# Fitting a minibinder to a TraW domain protein

How do you cover a surface where hydrophobic side chains lie among arginines and exposed backbone, without burying polar groups that have no partner? That is the problem at this site on a Type-F conjugative transfer system protein TraW N-terminal domain-containing protein from Legionellales.

Target sequence: MKRTNKRFLALILGLAFLLEPVSHAKNIGQYGQTFPVREEDIRKVIMNKLNALQQSGDLEHVQRDLEQKAARQAMRPHPLALSTTRTPKTFRISPAVTVSHDIWTPDGYLIAKAGTRINPFERVHFLKTLIFFNADDARQVAWVKNHYTDFKHVKFILTGGDVRVAAELFGRIYFDVNGIISSRLQLQHVPSIVSQVGLDWQIKEIGVNDE

Starting 63-residue minibinder: DEEQDMLFAAIYAAFNFDDDPDKFPIPVYDPDNPNSAIFALTTEEGRRRVRAAYLKFLKKILS

The predicted pose of the binder on its target:
Amino acid sequence: MKRTNKRFLALILGLAFLLEPVSHAKNIGQYGQTFPVREEDIRKVIMNKLNALQQSGDLEHVQRDLEQKAARQAMRPHPLALSTTRTPKTFRISPAVTVSHDIWTPDGYLIAKAGTRINPFERVHFLKTLIFFNADDARQVAWVKNHYTDFKHVKFILTGGDVRVAAELFGRIYFDVNGIISSRLQLQHVPSIVSQVGLDWQIKEIGVNDE
Amino acid sequence: DEEQDMLFAAIYAAFNFDDDPDKFPIPVYDPDNPNSAIFALTTEEGRRRVRAAYLKFLKKILS
């Protein structure tokens, strides 16, 4: 199997995540279209198009175009629907979970039985500070840039914006694709500063709306 | 279920092994490796690595 197929599949999956539309629907025009598109639905549509073009003999050209489009869209993932923090707020959440099913290694070793309560902060110490922010909001970018210059102890996690542009300012950049991390941390507003305090996550929502 | 387990592993893998891209497969842009931003949870390989990190982490804290 050629390397091109693996890259092509990865680019198609990236395209699927970038086609979820909702967060940019603040335009005034009622002709703006918002519709939910699931990752699996996008994959099926793309695969059907590829099969048709393979039969037509245009597949090589279309594959290159799709790879370029998906790569550009992976650099600007779909923005999360997290509002800008207006009023500063601090709260805590527990990272504890109760295992819902027996967890096995692939070779059959039982790691955890269903019903086991796990709080990882009882066994490990999280040493980094997470900074969630929207890089499309200049006020948030300015605030983060002015308050955090120690990159060794910080992870910068975008909720919106172009990752290449943000990386020029902050170096290594993460993006919370589909809100996986922020939903687990119950974030509602950004910027949010997240760190361990005792056995909990502490979330500090930072107000930036005066500028 | 399995998606929530992967989310758990992604959070703790990212927070405990931050200098190893294989242990933090959330989309990451690194100016010195511009292709790394595509890897992430959007690929089967990325999800496999998150699951492996989750299992390794659980084994560490429960053993």
């Amino acid at each position: 199997m050629k390397r091109t197929n693996k890259r092509f599949l990865a680019l198609i999956l990236g395209l699927a995540f970038l086609l979820e539309p909702v967060s940019h629907a603040k335009n005034i025009g009622q002709y703006g279209q918002t519709f939910p598109v699931r990752e699996e639905d996008i994959r099926k549509v793309i695969m059907n198009k590829l099969n048709a073009l393979q039969q037509s003999g245009d597949l090589e050209h279309v594959q290159r175009d799709l790879e370029q489009k998906a790569a550009r869209q992976a650099m600007r993932p779909h923005p999360l629907a997290l509002s800008t923090t207006r009023t500063p707020k601090t709260f805590r959440i527990s990272p504890a979970v109760t295992v819902s099913h027996d967890i096995w290694t692939p070779d059959g070793y039982l790691i955890a039985k269903a019903g086991t309560r796990i709080n990882p902060f009882e066994r490990v110490h999280f040493l980094k500070t997470l900074i969630f922010f929207n890089a499309d909001d200049a006020r948030q970018v300015a605030w983060v840039k002015n308050h955090y210059t120690d990159f060794k102890h910080v992870k910068f996690i975008l909720t919106g914006g172009d990752v290449r542009v943000a990386a020029e300012l902050f170096g290594r950049i993460y993006f919370d694709v589909n809100g996986i991390i922020s939903s687990r941390l119950q974030l509602q507003h950004v910027p949010s500063i997240v760190s361990q305090v005792g056995l909990d996550w502490q979330i500090k929502e930072i107000g930036v709306n005066d500028e | 279920d399995e998606e929530q387990d992967m989310l758990f592993a992604a959070i703790y893998a990212a927070f405990n092994f931050d200098d190893d891209p294989d242990k933090f497969p959330i989309p990451v842009y690194d100016p010195d490796n511009p292709n790394s931003a595509i890897f992430a949870l959007t690929t089967e390989e990325g999800r496999r690595r998150v699951r492996a990190a989750y299992l390794k982490f659980l084994k560490k804290i429960l053993s």

Structures and outcomes alike are computed, with each ranking set by a prediction model's assessment of the interface rather than an experiment. All replacements are in the binder, and they carry forward only when their design becomes the running best.

## The binder's helices and connecting loop

The start is the first running best. It has no reliable modelled pose, so its residues have no assignable contacts. Design 1 introduces p.Tyr12Ile in helix 1, with p.Tyr29Leu and p.Pro31Lys in the loop. It ranks lower, and its equally uncertain placement offers no explanation.

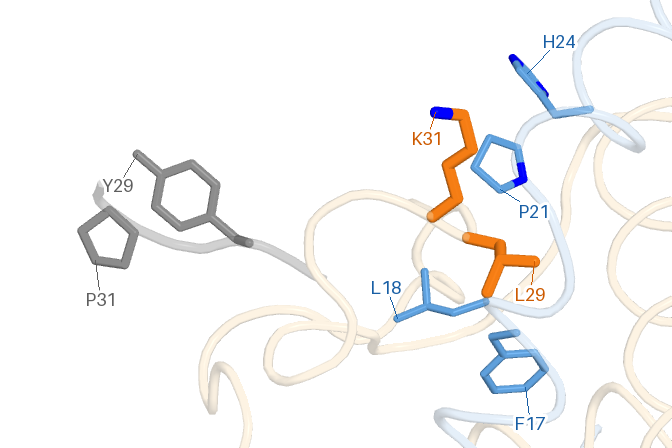
Replacements p.Tyr29Leu and p.Pro31Lys near target Phe17, Leu18 and His24 (blue), with old side chains gray, new ones orange and the old binder overlaid on the new pose. These views use one predicted model apiece and draw its polar contacts as dashes; some don't hold up in repeat predictions, and the text doesn't count them.

Design 2 combines p.Phe8Ile and p.Phe15Trp in helix 1 with p.Leu55Val in helix 2. It is inferior to the start by the score. These hydrophobic side chains all change size, but without a dependable pose their fit cannot be judged.

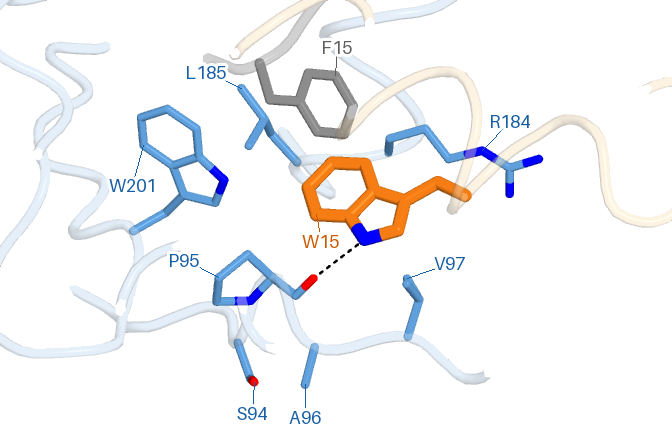
Replacement p.Phe15Trp near target Pro95, Arg184 and Trp201, with the old binder overlaid.

Design 3 puts acids in the loop and helix 2 through p.Thr42Glu and p.Ile61Glu. The pair is expected to reduce affinity, and the pose remains unresolved.

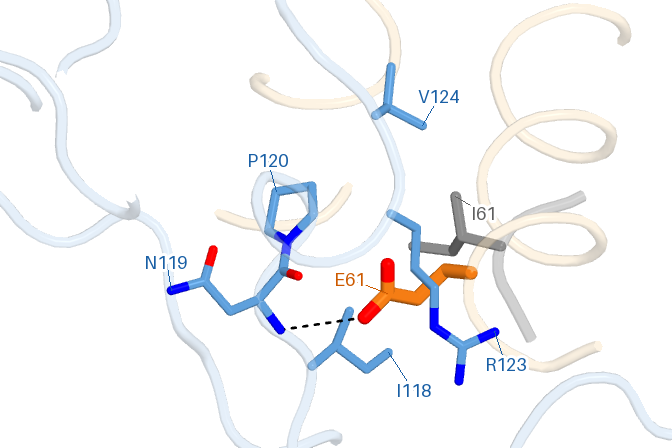
Replacement p.Ile61Glu beside target Ile118, Arg123 and Val124.

Design 4 alters helix 2 with p.Leu55Arg, p.Leu58His and p.Ile61Leu. It ranks below the start. Losing two leucines may spoil a hydrophobic face, though no reliable contacts confirm this.

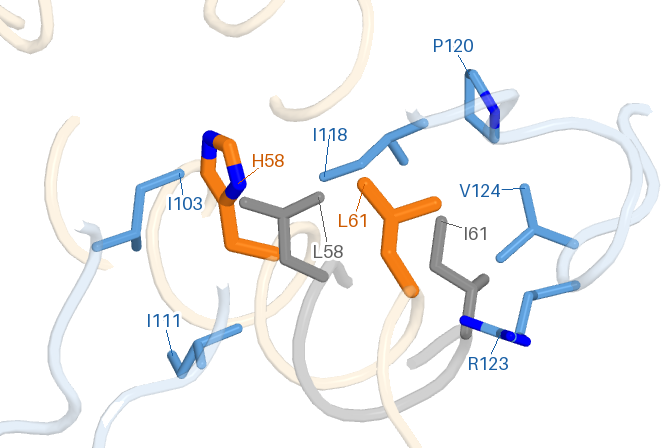
Replacements p.Ile61Leu and p.Leu58His near target Ile103, Ile111 and Arg123.

Design 5 pairs p.Thr42Phe in the loop with p.Leu58Ile in helix 2. It is expected to be a weaker binder, again with no settled pose to show why.

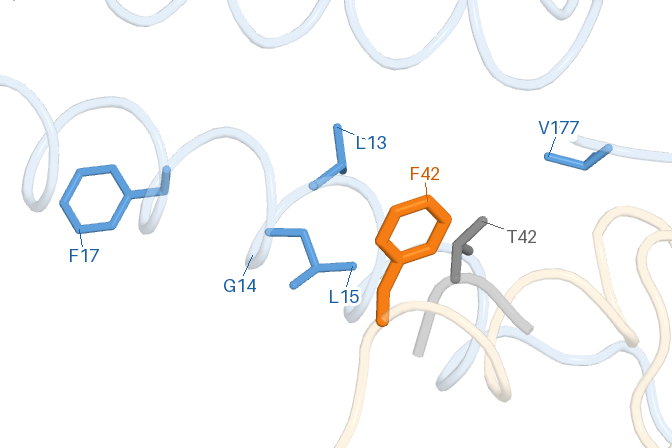
Replacement p.Thr42Phe near target Leu13, Phe17 and Val177.

Design 6 carries p.Asp19Gln and p.Thr42Ile in the loop, plus p.Tyr54Pro in helix 2. It ranks lower and its placement stays uncertain. Proline could disrupt the helix, but its effect is not isolated.

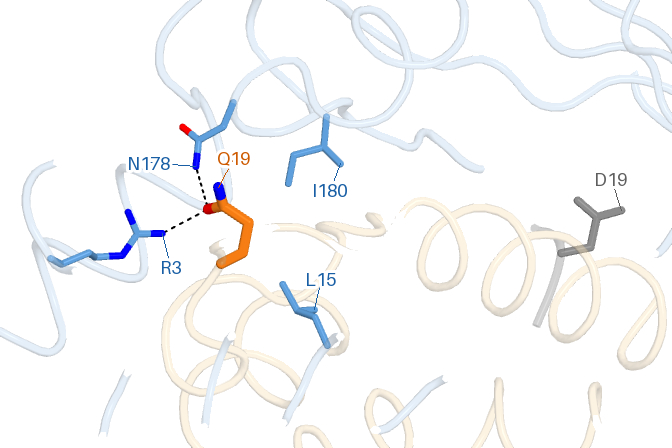
Replacement p.Asp19Gln near target Arg3, Asn178 and Ile180, with the old binder overlaid.

Design 7 trades a loop aromatic for a small polar residue, p.Phe24Ser. It ranks higher and becomes the running best. The binder now has a credible pose, yet Ser24 makes no lasting target contact, so the benefit may come through loop conformation.

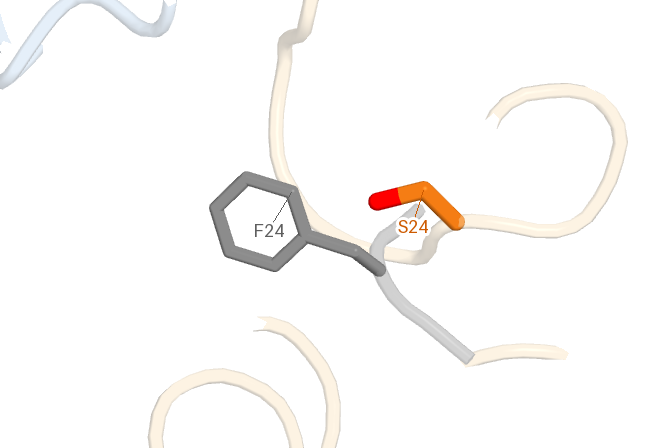
Replacement p.Phe24Ser with the old binder overlaid and no target residue close enough to draw.

## Around target Arg172 and Arg184

Design 8 makes p.Asp1Ser and p.Asp30Lys. The binder's terminal Asp1 has no regular partner, while its loop residue Asp30 forms a salt bridge with target Arg172. The result is far inferior by the score, and the pose becomes unreliable. Charge repulsion between lysine and arginine is a plausible cause, although the terminal change may contribute.

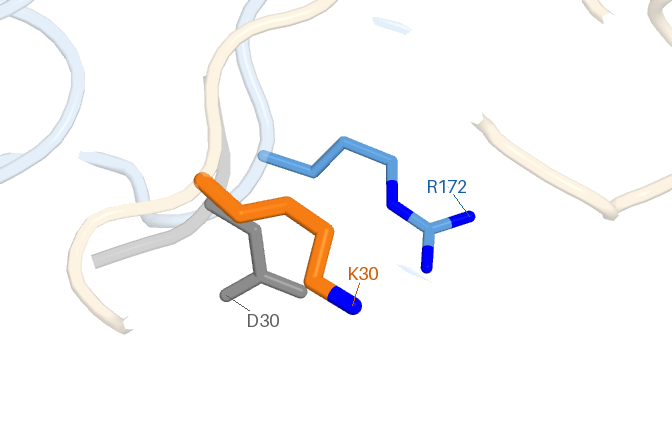
Replacement p.Asp30Lys beside target Arg172.

Design 9 brings p.Phe8Asp and p.Val28Gly. Binder Phe8 rests against target Arg184, and loop residue Val28 against target Arg172 and Tyr174. This design ranks lower and cannot be placed reliably. Both replacements remove hydrophobic surface, so either could cost useful packing.

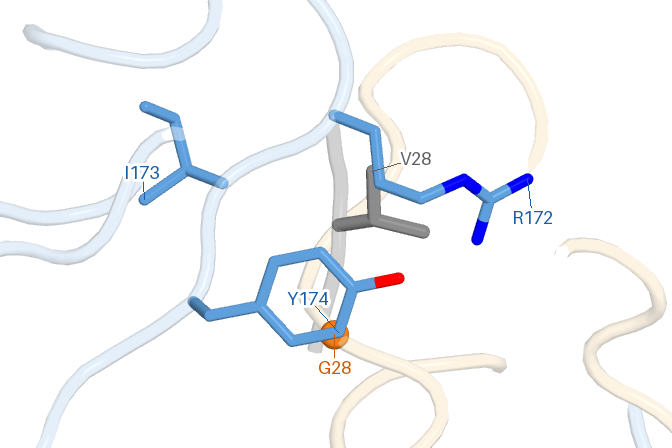
Replacement p.Val28Gly beside target Arg172, Ile173 and Tyr174.

## The approach to helix 2

Design 10 applies p.Thr42Asp in the loop and p.Arg47Lys in helix 2, where neither original residue consistently meets the target. It is expected to enhance affinity and becomes the running best. The new side chains also lack steady partners, but the pose shifts and binder Ile61 reaches target Ile118, suggesting an indirect effect.

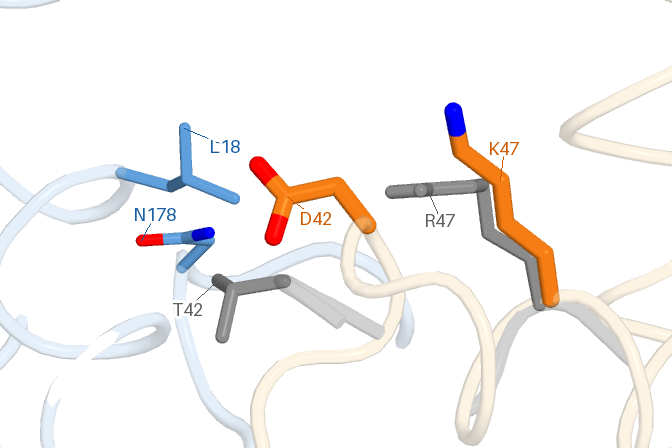
Replacements p.Arg47Lys and p.Thr42Asp with target Leu18 and Asn178, the old binder overlaid.

Design 11 changes two loop residues without persistent contacts, through p.Asn35Ser and p.Thr43Ser. It is superior by the score and takes over as the running best. Neither serine engages the target steadily. As the binder shifts, its Tyr12 exchanges packing against target Val124 for a hydrogen bond to that residue's backbone, and its Ile38 meets target Met75. This repositioning may explain the gain.

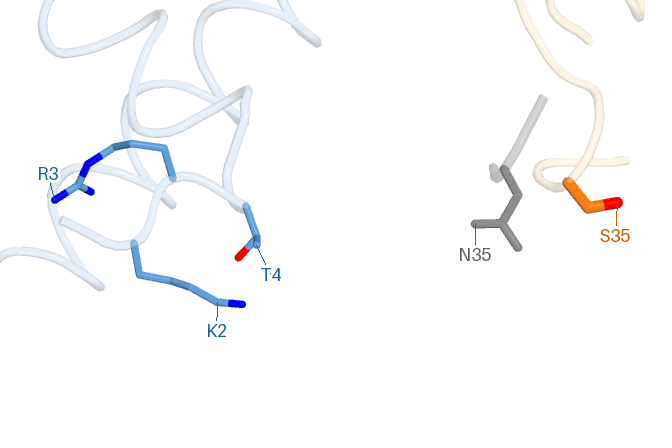
Replacement p.Asn35Ser near target Lys2, Arg3 and Thr4.

## Helix 1 and the loop's contact face

Design 12 tests p.Asp5Leu in helix 1. The aspartate touches target Val97, hydrogen bonds to target Thr98 and forms salt bridges with target Arg117 and Arg184. The ranking is essentially unchanged, so design 11 stays.

Leucine only grazes target Val97, Ile103, Ile118 and Pro120. In the shifted pose, binder Glu2, Gln4 and Leu7 gain packing while binder Phe8 and Tyr12 lose some. Gains and losses apparently cancel.

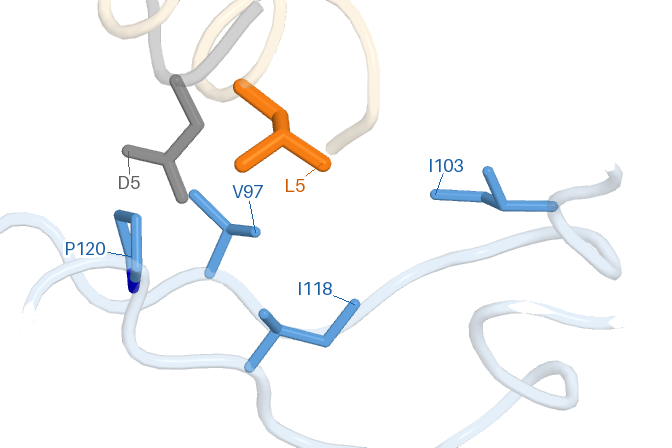
Replacement p.Asp5Leu among target Val97, Ile103, Ile118 and Pro120, with the old binder overlaid.

Design 13 joins p.Ile38Trp with p.Ser63Glu. The loop isoleucine lies against target Met75, and the terminal serine brushes target Arg123. It ranks about level with the running best and is not kept. Neither new residue holds a target contact, suggesting that the old contacts contribute little.

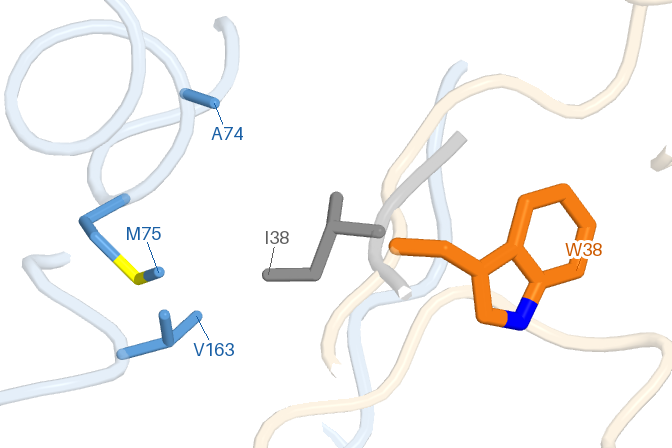
Replacement p.Ile38Trp near target Ala74, Met75 and Val163.

Design 14 combines p.Asn16His, p.Phe17Glu and p.Ile26Pro. Asn16 in helix 1 hydrogen bonds to the backbone of target His125 and Leu127 and touches target Phe126. In the binder's loop, Phe17 contacts target Val124 and Ile26 contacts target Tyr174.

It is expected to be a much weaker binder, and no dependable pose remains. Histidine may not reproduce asparagine's hydrogen bond geometry, and the loop changes may cost packing, but their shares cannot be separated.

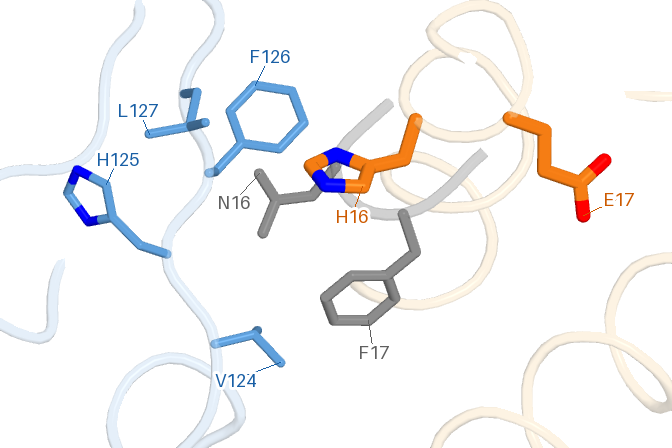
Replacements p.Asn16His and p.Phe17Glu along target Val124, His125, Phe126 and Leu127.

Design 15 makes p.Gln4His and p.Phe8Tyr in helix 1. The glutamine skims target Ser183, while the phenylalanine sits among target Ile181, Arg184, Leu185 and Trp201. The design ranks lower than the running best.

The histidine packs against target Arg184 and hydrogen bonds to it, but the tyrosine retains only that arginine as a partner. The pose also shifts, separating binder Ile38 from target Met75. The added hydroxyl may suit the hydrophobic patch poorly, though it is not tested alone.

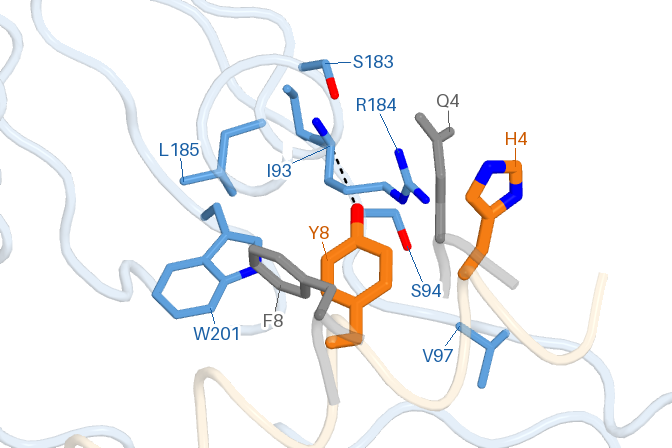
Replacements p.Phe8Tyr and p.Gln4His near target Ser183, Arg184, Leu185 and Trp201.

Design 16 combines p.Gln4Glu, p.Asp5Leu and p.Tyr29Pro. Binder Gln4 and Asp5 begin with the contacts described above. The loop tyrosine lies against target Val163, Arg164 and Ala167 and shares a backbone hydrogen bond with target Ile173. The design ranks higher and becomes the running best.

The glutamate touches target Val97 and hydrogen bonds through its backbone to target Arg184. The leucine settles against target Val97, Ile118 and Pro120. The proline packs along target Arg172, Ile173 and Tyr174, its backbone accepting a hydrogen bond from that arginine. With the pose shifted, binder Glu2 and Leu7 gain packing, and binder Phe8 leaves target Arg184 and Leu185 and reaches target Pro95.

Since p.Asp5Leu alone is neutral, the gain seems to need at least one of its companions. Proline may steady the loop in a position that lets the leucine fit more closely.

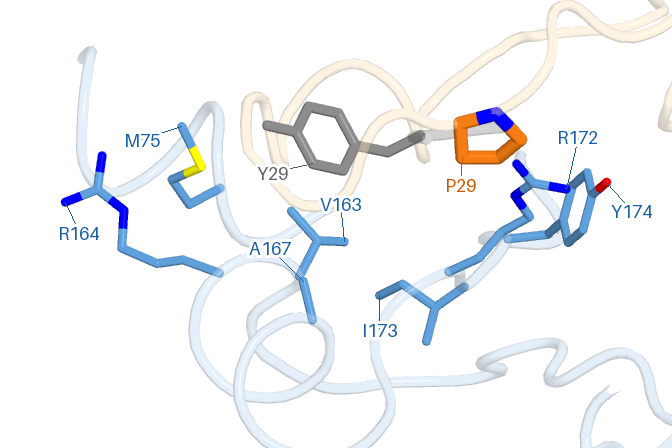
Replacement p.Tyr29Pro with target Val163, Arg164, Arg172, Ile173 and Tyr174.

## The contact face of helix 2

Design 17 introduces p.Lys60Gln and p.Leu62Ile. The lysine leans on target Val124, and the leucine on target Tyr109 and Ile111. Predicted affinity is about the same, and neither replacement is kept. Glutamine only just reaches target Val124, and isoleucine retains only target Ile111, so this edge appears to tolerate lighter packing.

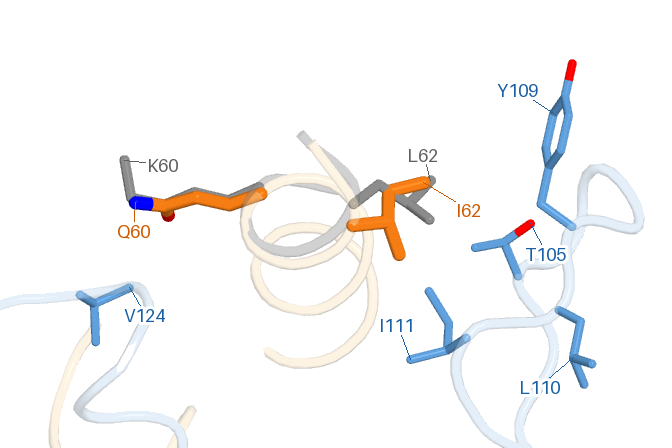
Replacements p.Leu62Ile and p.Lys60Gln near target Tyr109, Ile111 and Val124.

## The whole interface

Design 16 is the overall best, ranking far above the start with a confidently predicted interface. It carries p.Gln4Glu, p.Asp5Leu, p.Phe24Ser, p.Tyr29Pro, p.Asn35Ser, p.Thr42Asp, p.Thr43Ser and p.Arg47Lys.

Its sequence: DEEELMLFAAIYAAFNFDDDPDKSPIPVPDPDNPSSAIFALDSEEGKRRVRAAYLKFLKKILS

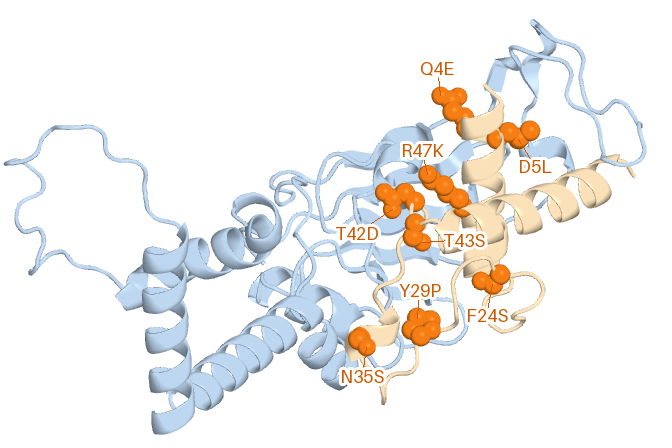
The final complex, with the target pale blue, the binder pale orange and side chains that differ from the start as orange spheres.

The predictions favor a hydrophobic face on helix 1. Binder Leu5, Phe8 and Ile11 cover a surface that includes target Val97, Pro120, Leu185 and Trp201, while binder Phe15 sits among target Phe126, Leu130 and Tyr174. Beside them, the small amide of binder Asn16 satisfies exposed target backbone.

In the loop, they favor nonpolar Ile26, Val28 and Pro29 along target Arg172 to Tyr174, and serine over phenylalanine at binder position 24. In the final pose, binder Asp42 also hydrogen bonds to target Asn178. Helix 2 adds hydrophobic cover, with its Phe57 against target Pro120 and Val124 and its Leu58 and Leu62 against target Ile111.

The warnings all come from combined replacements, so each is tentative. The predictions disfavor a positive charge at binder position 30, polar groups at 8, glycine at 28, proline in the middle of helix 2, polar residues on that helix's leucine face, and losing binder Asn16 together with the packing of Phe17 and Ile26.